# Sequence Changes in a Nanobody Directed at a Campylobacterales MOSC Domain-Containing Protein

The target was a MOSC domain-containing protein from Campylobacterales, and the binder was a nanobody, a single antibody domain that contacts its target mainly through three loops (CDR1 to CDR3). Residues in both chains are numbered sequentially along the sequences shown, not by an antibody scheme.

Target sequence: MKVLETFSATKEAHGFIRPKVKELNLIENFGIENDKFAGKKLEQTVMIVGLKSYEIARQQNINLEFGSLGENILLDFDPHDFEIGTNFIIGDAIIEITQVCSVCSHLSVFDKTLPQLLKAHRGVYCKIIKSGFIHKNMEIKIKG

Starting nanobody sequence: EVQLVESGGGLVQAGGSLRLSCVASGISLDDGETAWYRQPPGNERDWVATIQDDVTVYADSVKGRFTVSRDNAKNTLYLQMNSLEPEDTATYYCWDELDRIWGQGTLVTVSS

A model of the two together, with the target as the first chain:
Amino acid sequence: MKVLETFSATKEAHGFIRPKVKELNLIENFGIENDKFAGKKLEQTVMIVGLKSYEIARQQNINLEFGSLGENILLDFDPHDFEIGTNFIIGDAIIEITQVCSVCSHLSVFDKTLPQLLKAHRGVYCKIIKSGFIHKNMEIKIKG
Amino acid sequence: EVQLVESGGGLVQAGGSLRLSCVASGISLDDGETAWYRQPPGNERDWVATIQDDVTVYADSVKGRFTVSRDNAKNTLYLQMNSLEPEDTATYYCWDELDRIWGQGTLVTVSS
């Protein structure tokens, strides 16, 4: 289980595709440093998506640039296979799945069929349990 | 306190028009993705229209009839609904992506 890529958008960023970034600074009780969702709902401050979500779109000839699903972290596994409350260890950081993402309004910008197509694979929200830096190629472990 | 309040719903005859408003307080709408959804009686909530910056996107069922817009000075999202059909009968909700909140909804009833 590995981090494939990291994404974040500042408050000044424009567009529907979340920009790729070199690393994420996860700060417990706050969010990702410089991310537009930091200081908002702590239970939803990190969004994670698996490569499977992009593969489902590709099978319907919809080629999405990574970051299009609003994720902060792209995974080589499907986070929907894990229960709410699952803790992932990534370096020094720990994140916990809090809820499944169900709102898909911006996906229609890319293709009008995407909200229904990805209804079960939209991604999951996490809260930050422990601060740490996350970057591409880091290993992910489940906490005990 | 962060809040979205929809208004402008009511009873209208088929072919008529209504303008819905969603007033935000405690947040700014001027840089975020905001959207209209509707929930027909006994059905799930369906996407209607989205605006982010100056880009607007519409569900096929409302294209050409509905227009979403935003007045940043009033911190208000609008939905202009023209050529209304009985199938447009629903409770209409606004949604703000940045704060991930819904309004309370406003009922639109389109009679034949």

The structures described here were modelled, and every statement about binding is a computational prediction, not a measurement.

The modelled site combined several surfaces of the target. One loop presented His14, Gly15 and the aromatic Phe16. A second region, rich in positive charge, held Lys36, Phe37, Lys40, Lys41 and Gln44. Between them, a loop through Val103 and Cys104 led into a helix bearing Ser105, His106, Ser108 and Val109. In the starting pose, the binder's CDR1 and CDR2 lay near Phe16 and the helix, while its CDR3 faced the lysines. Each trial below was compared with the parent sequence, meaning the best design up to that point.

## Trial 1: Q52L, V57G, L98F and R100Q

Four replacements were made together. In CDR2, the side chain of Gln52 hydrogen-bonded to the backbone of the target's Gly15 and rested on Phe16, while Val57 made only slight contact with Val109. In CDR3, Leu98 lay against Lys36, Phe37 and Lys40, and Arg100 contacted Phe37, Lys41, Gln44 and Tyr125, with the target's like-charged Arg18 nearby.

The quadruple variant's predicted engagement with the target likely remained steady, and the parent sequence was kept. The pose shifted: Leu52 still touched Phe16, Phe98 moved to Lys41 and Gln44, and Gln100 hydrogen-bonded to Ser102. The binder's Asp99 lost its salt bridge with Lys40, but Asp31 now contacted that lysine. Gains and losses may have offset one another, and no single replacement can be judged from this trial.

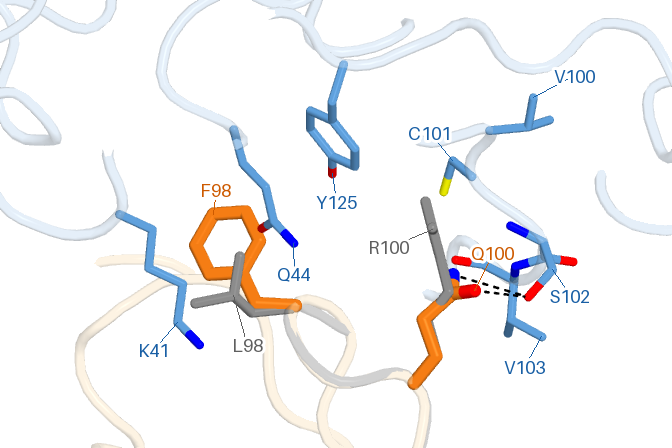
Close-up of L98F and R100Q, with the old side chains in gray, the new ones in orange and target residues including Lys41, Gln44, Ser102 and Tyr125 in blue. Only one of the repeated predictions is pictured each time, with dashes for its possible hydrogen bonds; the description keeps to bonds found in a majority of the models.

## Trial 2: L98Y

The same CDR3 position was then changed alone. Leu98 of the parent sequence lay against the target's Lys36, Phe37 and Lys40, and the replacement exchanged it for a larger, aromatic side chain with a hydroxyl group.

With the parent sequence as the baseline, L98Y was predicted to lower affinity for the target, and it was not adopted. The model placed Tyr98 without confidence, so its contacts cannot explain the result. Tyrosine's greater size may have suited this particular arrangement poorly.

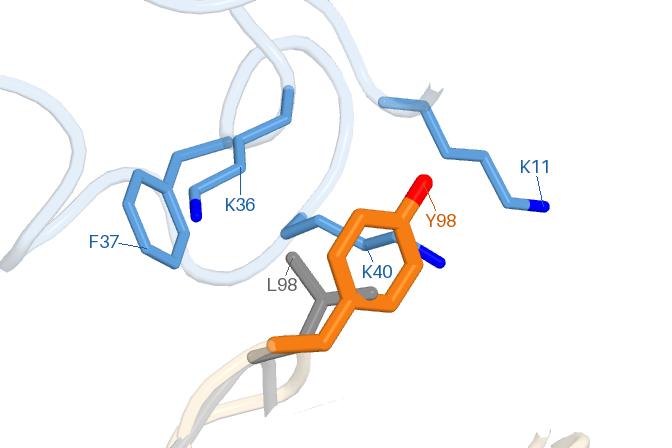
Close-up of L98Y beside the target's Lys11, Lys36, Phe37 and Lys40.

## Trial 3: D53N

Asp53, in CDR2, sat against the target's His14. Its replacement by asparagine removed a negative charge while barely altering size.

The D53N variant would presumably show predicted binding on par with the parent sequence, which was retained. Asn53 kept the contact with His14 and added a hydrogen bond to it. The likely reason for the even result is that asparagine preserved both the shape and the polarity of the original side chain.

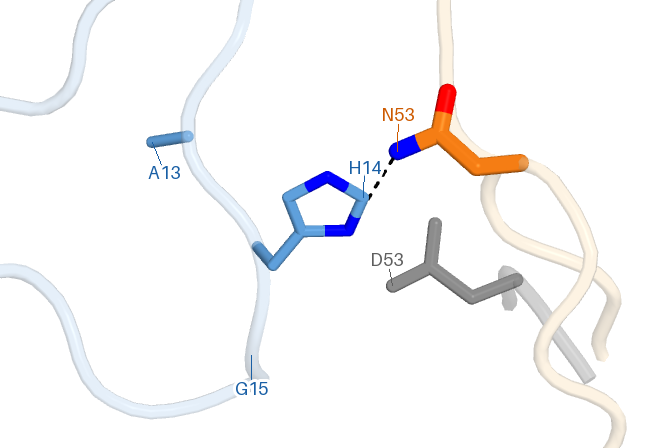
Close-up of D53N beside the target's Ala13, His14 and Gly15.

## Trial 4: D99Y

Asp99, in CDR3, formed a salt bridge with the target's Lys40, and its backbone hydrogen-bonded to Lys41. The replacement put an uncharged aromatic ring in place of the acid.

Predicted binding affinity following D99Y turned out unchanged, and the parent sequence stayed as it was. Tyr99 gave up both the salt bridge and the backbone hydrogen bond but lay against Lys40. Contact between the ring and the lysine side chain may have compensated for the lost charge pairing.

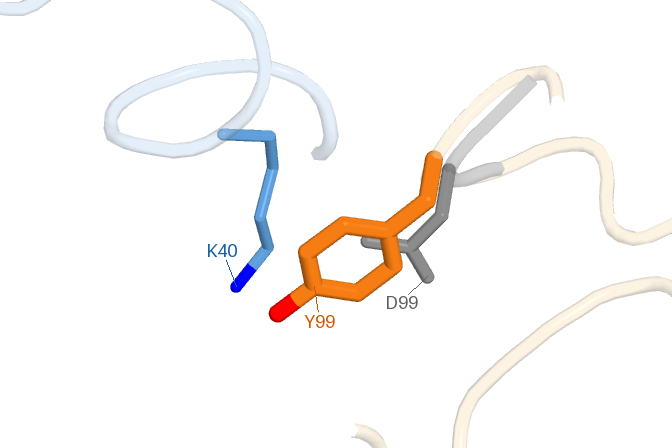
Close-up of D99Y beside the target's Lys40.

## Trial 5: T50N, Q52R, D99R and I101L

Here two CDR2 and two CDR3 replacements were combined. Gln52 held the backbone of the target's Gly15 and touched Phe16, and Asp99 paired with Lys40. Neither Thr50 nor Ile101 had a steady contact with the target.

The computed affinity of the combined variant was greatly diminished versus the parent sequence, and none of its replacements was carried forward. No new side chain was placed reliably. D99R exchanged an acid for a base beside lysines, so charge repulsion is a plausible contributor, but the trial cannot separate it from the other changes.

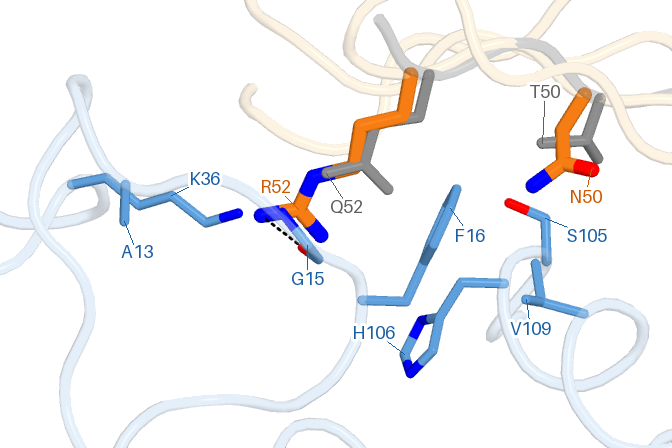
Close-up of T50N and Q52R, with target residues including Gly15, Phe16, Ser105 and His106.

## Trial 6: E33Q, V55A, L98S and I101V

Glu33, in CDR1, lay against the target's Phe16 and His106. Val55, in CDR2, made marginal contact with Phe16, Leu98 covered Lys36, Phe37 and Lys40, and Ile101 had no steady contact. All four were replaced at once.

On a quick pass, the combination seemed to hurt predicted binding badly, and the parent sequence was kept. The model again gave no trustworthy positions for the new residues. The exchange of leucine for small, polar serine probably cost nonpolar contact near Phe37, although its share of the loss cannot be isolated.

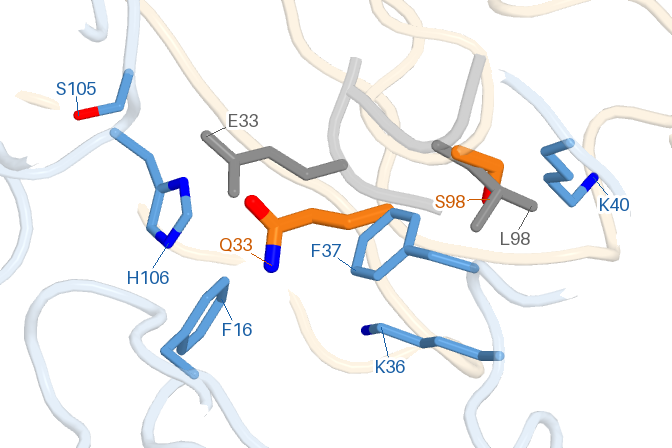
Close-up of E33Q and L98S, with target residues including Phe16, Phe37, Lys40 and His106.

## Trial 7: L98E

Position 98 was again changed alone, with the parent's Leu98 still resting on Lys36, Phe37 and Lys40 of the target. Glutamate brought a negative charge to this positively charged region.

The L98E variant's predicted engagement with the target likely faded sharply, and the replacement was dropped. Glu98 had no dependable modelled position. Nearby lysines might have been expected to welcome an acid, but losing a nonpolar side chain beside Phe37 may have mattered more.

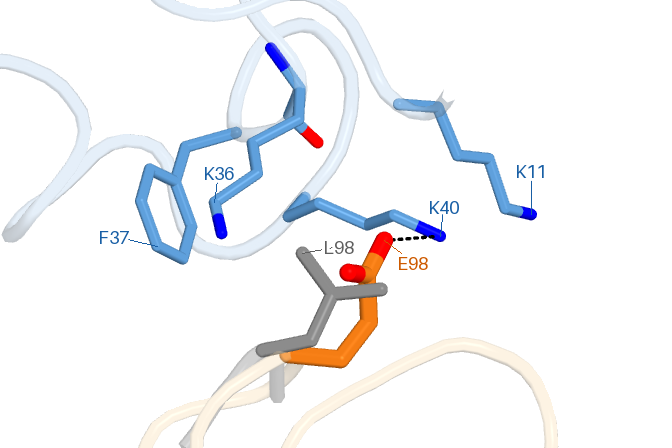
Close-up of L98E beside the target's Lys11, Lys36, Phe37 and Lys40.

## Trial 8: T34N, V57G, E97D and L98Y

This trial joined one CDR1 replacement, one in CDR2 and two in CDR3. Thr34 had no steady contact with the target, Val57 only grazed Val109, and Glu97 only grazed Phe37. Leu98 lay against Lys36, Phe37 and Lys40.

With the parent sequence as the baseline, the combination was predicted to raise affinity for the target, and all four replacements entered the new parent sequence. The pose shifted. Tyr98 now covered Phe37, Lys40 and Lys41, with its side chain and its backbone both hydrogen-bonding to Lys41. Asp97 rested on Cys104, Glu33 hydrogen-bonded to Ser105 and His106, and Asp53 formed a salt bridge with Lys36. Tyrosine can offer both an aromatic face and a polar group, which may have suited this new arrangement, but the gain belongs to the set.

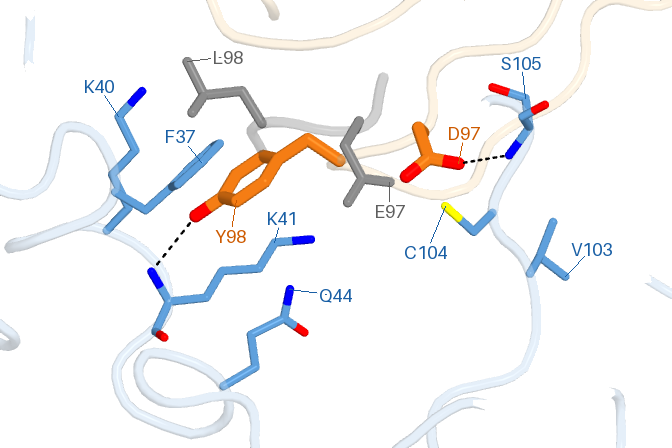
Close-up of E97D and L98Y, with target residues including Phe37, Lys40, Lys41 and Cys104.

## Trial 9: G57V

One of the newly adopted residues was then reversed. Gly57, in CDR2, made only slight contact with the target's Phe16 and Val109, and the replacement restored the valine of the starting design.

The predicted binding of the G57V variant was much weaker than that of the parent sequence, and glycine was retained. Val57 was not placed with confidence. Because the starting design had accommodated valine in a different pose, the added bulk was probably a problem specific to the new one.

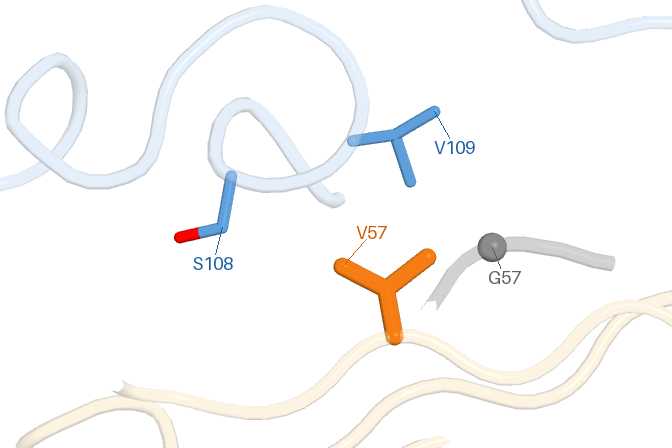
Close-up of G57V beside the target's Ser108 and Val109.

## Trial 10: Y98F

Tyr98 lay against the target's Phe37, Lys40 and Lys41, and its hydroxyl-bearing side chain hydrogen-bonded to the backbone of Lys41. Phenylalanine kept the ring but removed the hydroxyl.

Predicted binding affinity following Y98F turned out unchanged, and tyrosine stayed in place. Phe98 preserved all three packing contacts and the hydrogen bond from its own backbone to Lys41, losing only the one made by the side chain. The aromatic ring therefore probably contributed more than the hydroxyl.

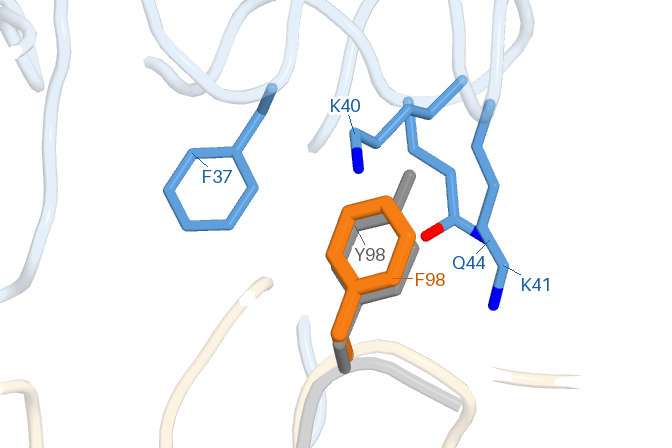
Close-up of Y98F beside the target's Phe37, Lys40, Lys41 and Gln44.

## Trial 11: Q52L

Gln52 hydrogen-bonded through its side chain to the backbone of the target's Gly15 and rested on Phe16. Leucine could keep the second contact but not the first.

The computed affinity of Q52L was improved over the parent sequence, and the replacement was carried forward. Leu52 remained on Phe16. Elsewhere, Asp97 gained packing and a hydrogen bond with Ser105, while Glu33 lost its hydrogen bond to that residue's backbone. A nonpolar side chain probably suited the aromatic Phe16 better than an amide did.

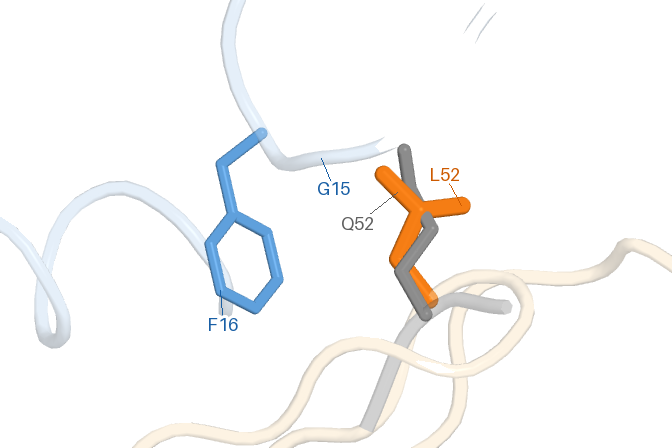
Close-up of Q52L beside the target's Gly15 and Phe16.

## Trial 12: V55S

In this pose Val55, in CDR2, lay against both Gly15 and Phe16 of the target. Serine is smaller and brings a hydroxyl group.

On a quick pass, V55S seemed to help predicted binding, and it joined the parent sequence. Ser55 kept both packing contacts and added a side-chain hydrogen bond to the backbone of Gly15, though Thr50 lost its contact with Phe16. The added polar interaction is the likeliest reason for the gain.

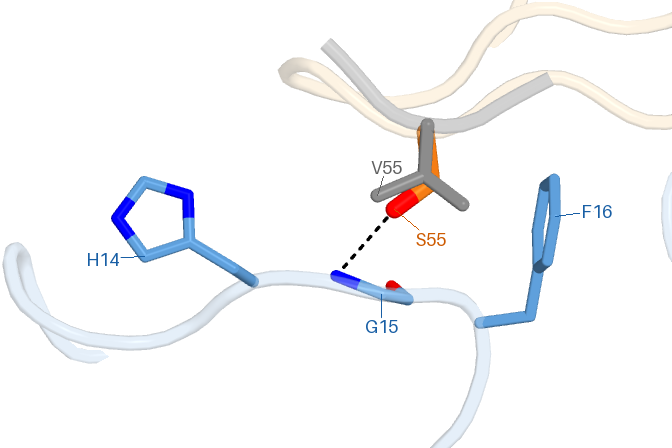
Close-up of V55S beside the target's His14, Gly15 and Phe16.

## Trial 13: Y98L

Tyr98 covered the target's Phe37, Lys40 and Lys41 and hydrogen-bonded to the backbone of Lys41. The replacement returned this position to the leucine of the starting design.

The Y98L variant's predicted engagement with the target likely faded, and tyrosine was kept. Leu98 touched only Lys41, and Asp97 lost its contact with Cys104. Since phenylalanine had been tolerated here, loss of the aromatic ring is a more probable cause than loss of the hydroxyl.

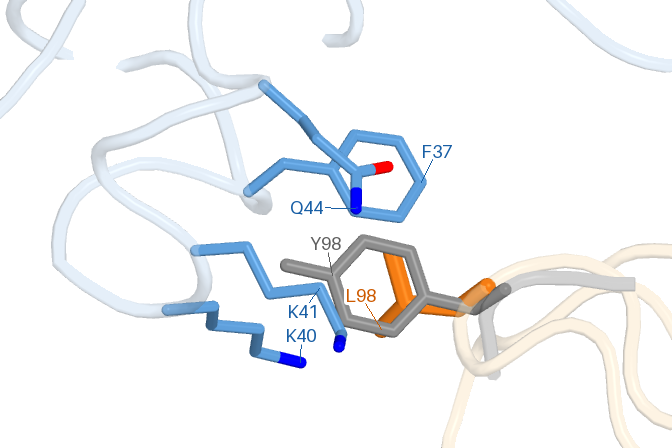
Close-up of Y98L beside the target's Phe37, Lys40, Lys41 and Gln44.

## Trial 14: E33Q

Glu33 hydrogen-bonded to both the side chains and the backbone of the target's Ser105 and His106, and it also rested on His106. Glutamine matched its size without its charge.

With the parent sequence as the baseline, E33Q was predicted to keep affinity for the target unchanged, and glutamate remained. Gln33 kept its packing and a hydrogen bond with His106 but lost the links to Ser105, while Thr50 regained contact with Phe16. Similar size and retained polarity may explain the tolerance.

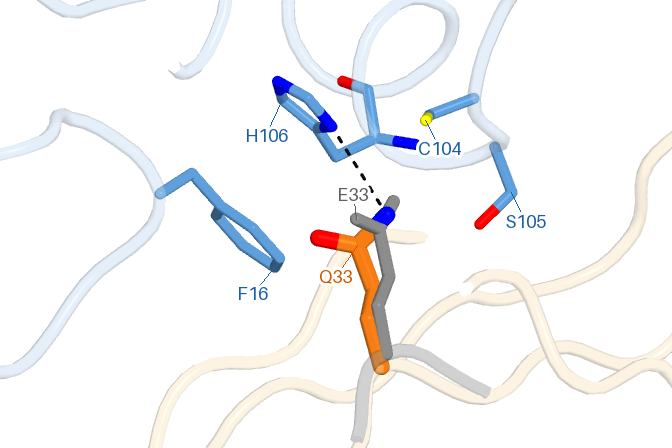
Close-up of E33Q beside the target's Phe16, Cys104, Ser105 and His106.

## Trial 15: W95S

Trp95, in CDR3, made only marginal contact with the target's Ser105. Serine replaced its large aromatic side chain with a small polar one.

The predicted binding of the W95S variant was weaker than that of the parent sequence, and tryptophan was retained. Ser95 had no steady contact, yet Tyr98 gained contacts with Gln44, and Arg100 gained a hydrogen bond to Gln99 of the target. The contacts do not explain the loss. The tryptophan's bulk may instead have helped support the binder's own loop.

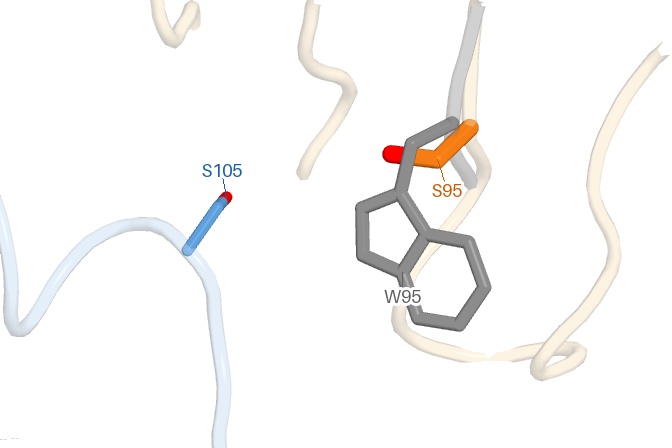
Close-up of W95S beside the target's Ser105.

## The Final Design

The best design was the parent sequence established in Trial 12, which combined T34N, Q52L, V55S, V57G, E97D and L98Y. Its predicted binding was far better than that of the starting design, although the modelled interface carried only moderate confidence.

Final nanobody sequence: EVQLVESGGGLVQAGGSLRLSCVASGISLDDGENAWYRQPPGNERDWVATILDDSTGYADSVKGRFTVSRDNAKNTLYLQMNSLEPEDTATYYCWDDYDRIWGQGTLVTVSS

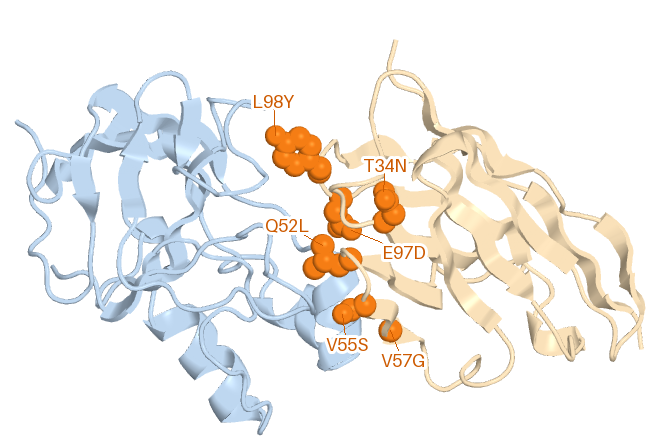
The whole final complex, with the target in pale blue, the binder in pale orange and the side chains that differ from the start shown as orange spheres.

## What This Site Asks of a Binder

In the final pose, the predictions favored an aromatic residue at position 98, resting on the target's Phe37, Lys40 and Lys41. Tyrosine and phenylalanine were predicted to be equivalent there, and leucine to be worse. This preference depended on the pose, because tyrosine alone had lowered the predicted affinity of the starting design. Glutamate was strongly disfavored in that earlier setting, and serine appeared only within a failed combination.

Around Phe16 and Gly15, the predictions favored nonpolar Leu52 and small, polar Ser55, each supported by a single replacement. Gly57 also appeared important in the final arrangement, where valine should be avoided.

The lysines appeared to suit acidic partners: in the final model Asp31, Asp53 and Asp99 paired with Lys40, Lys36 and Lys41 respectively. The evidence was limited, however, since neutral replacements at 53 and 99 were tolerated in the starting pose. Arginine at 99 is best treated with caution, having failed only alongside other changes.

Near the helix, Asp97 contacted Cys104 and Ser105, but its benefit was never isolated. Position 33 accepted either glutamate or glutamine, which suggests that a polar side chain of that size was sufficient. The predictions also favored keeping Trp95 despite its slight contact with the target. Overall, they favored an aromatic residue over the lysine-rich region, a nonpolar one against Phe16, and small or polar residues where the two chains met closely.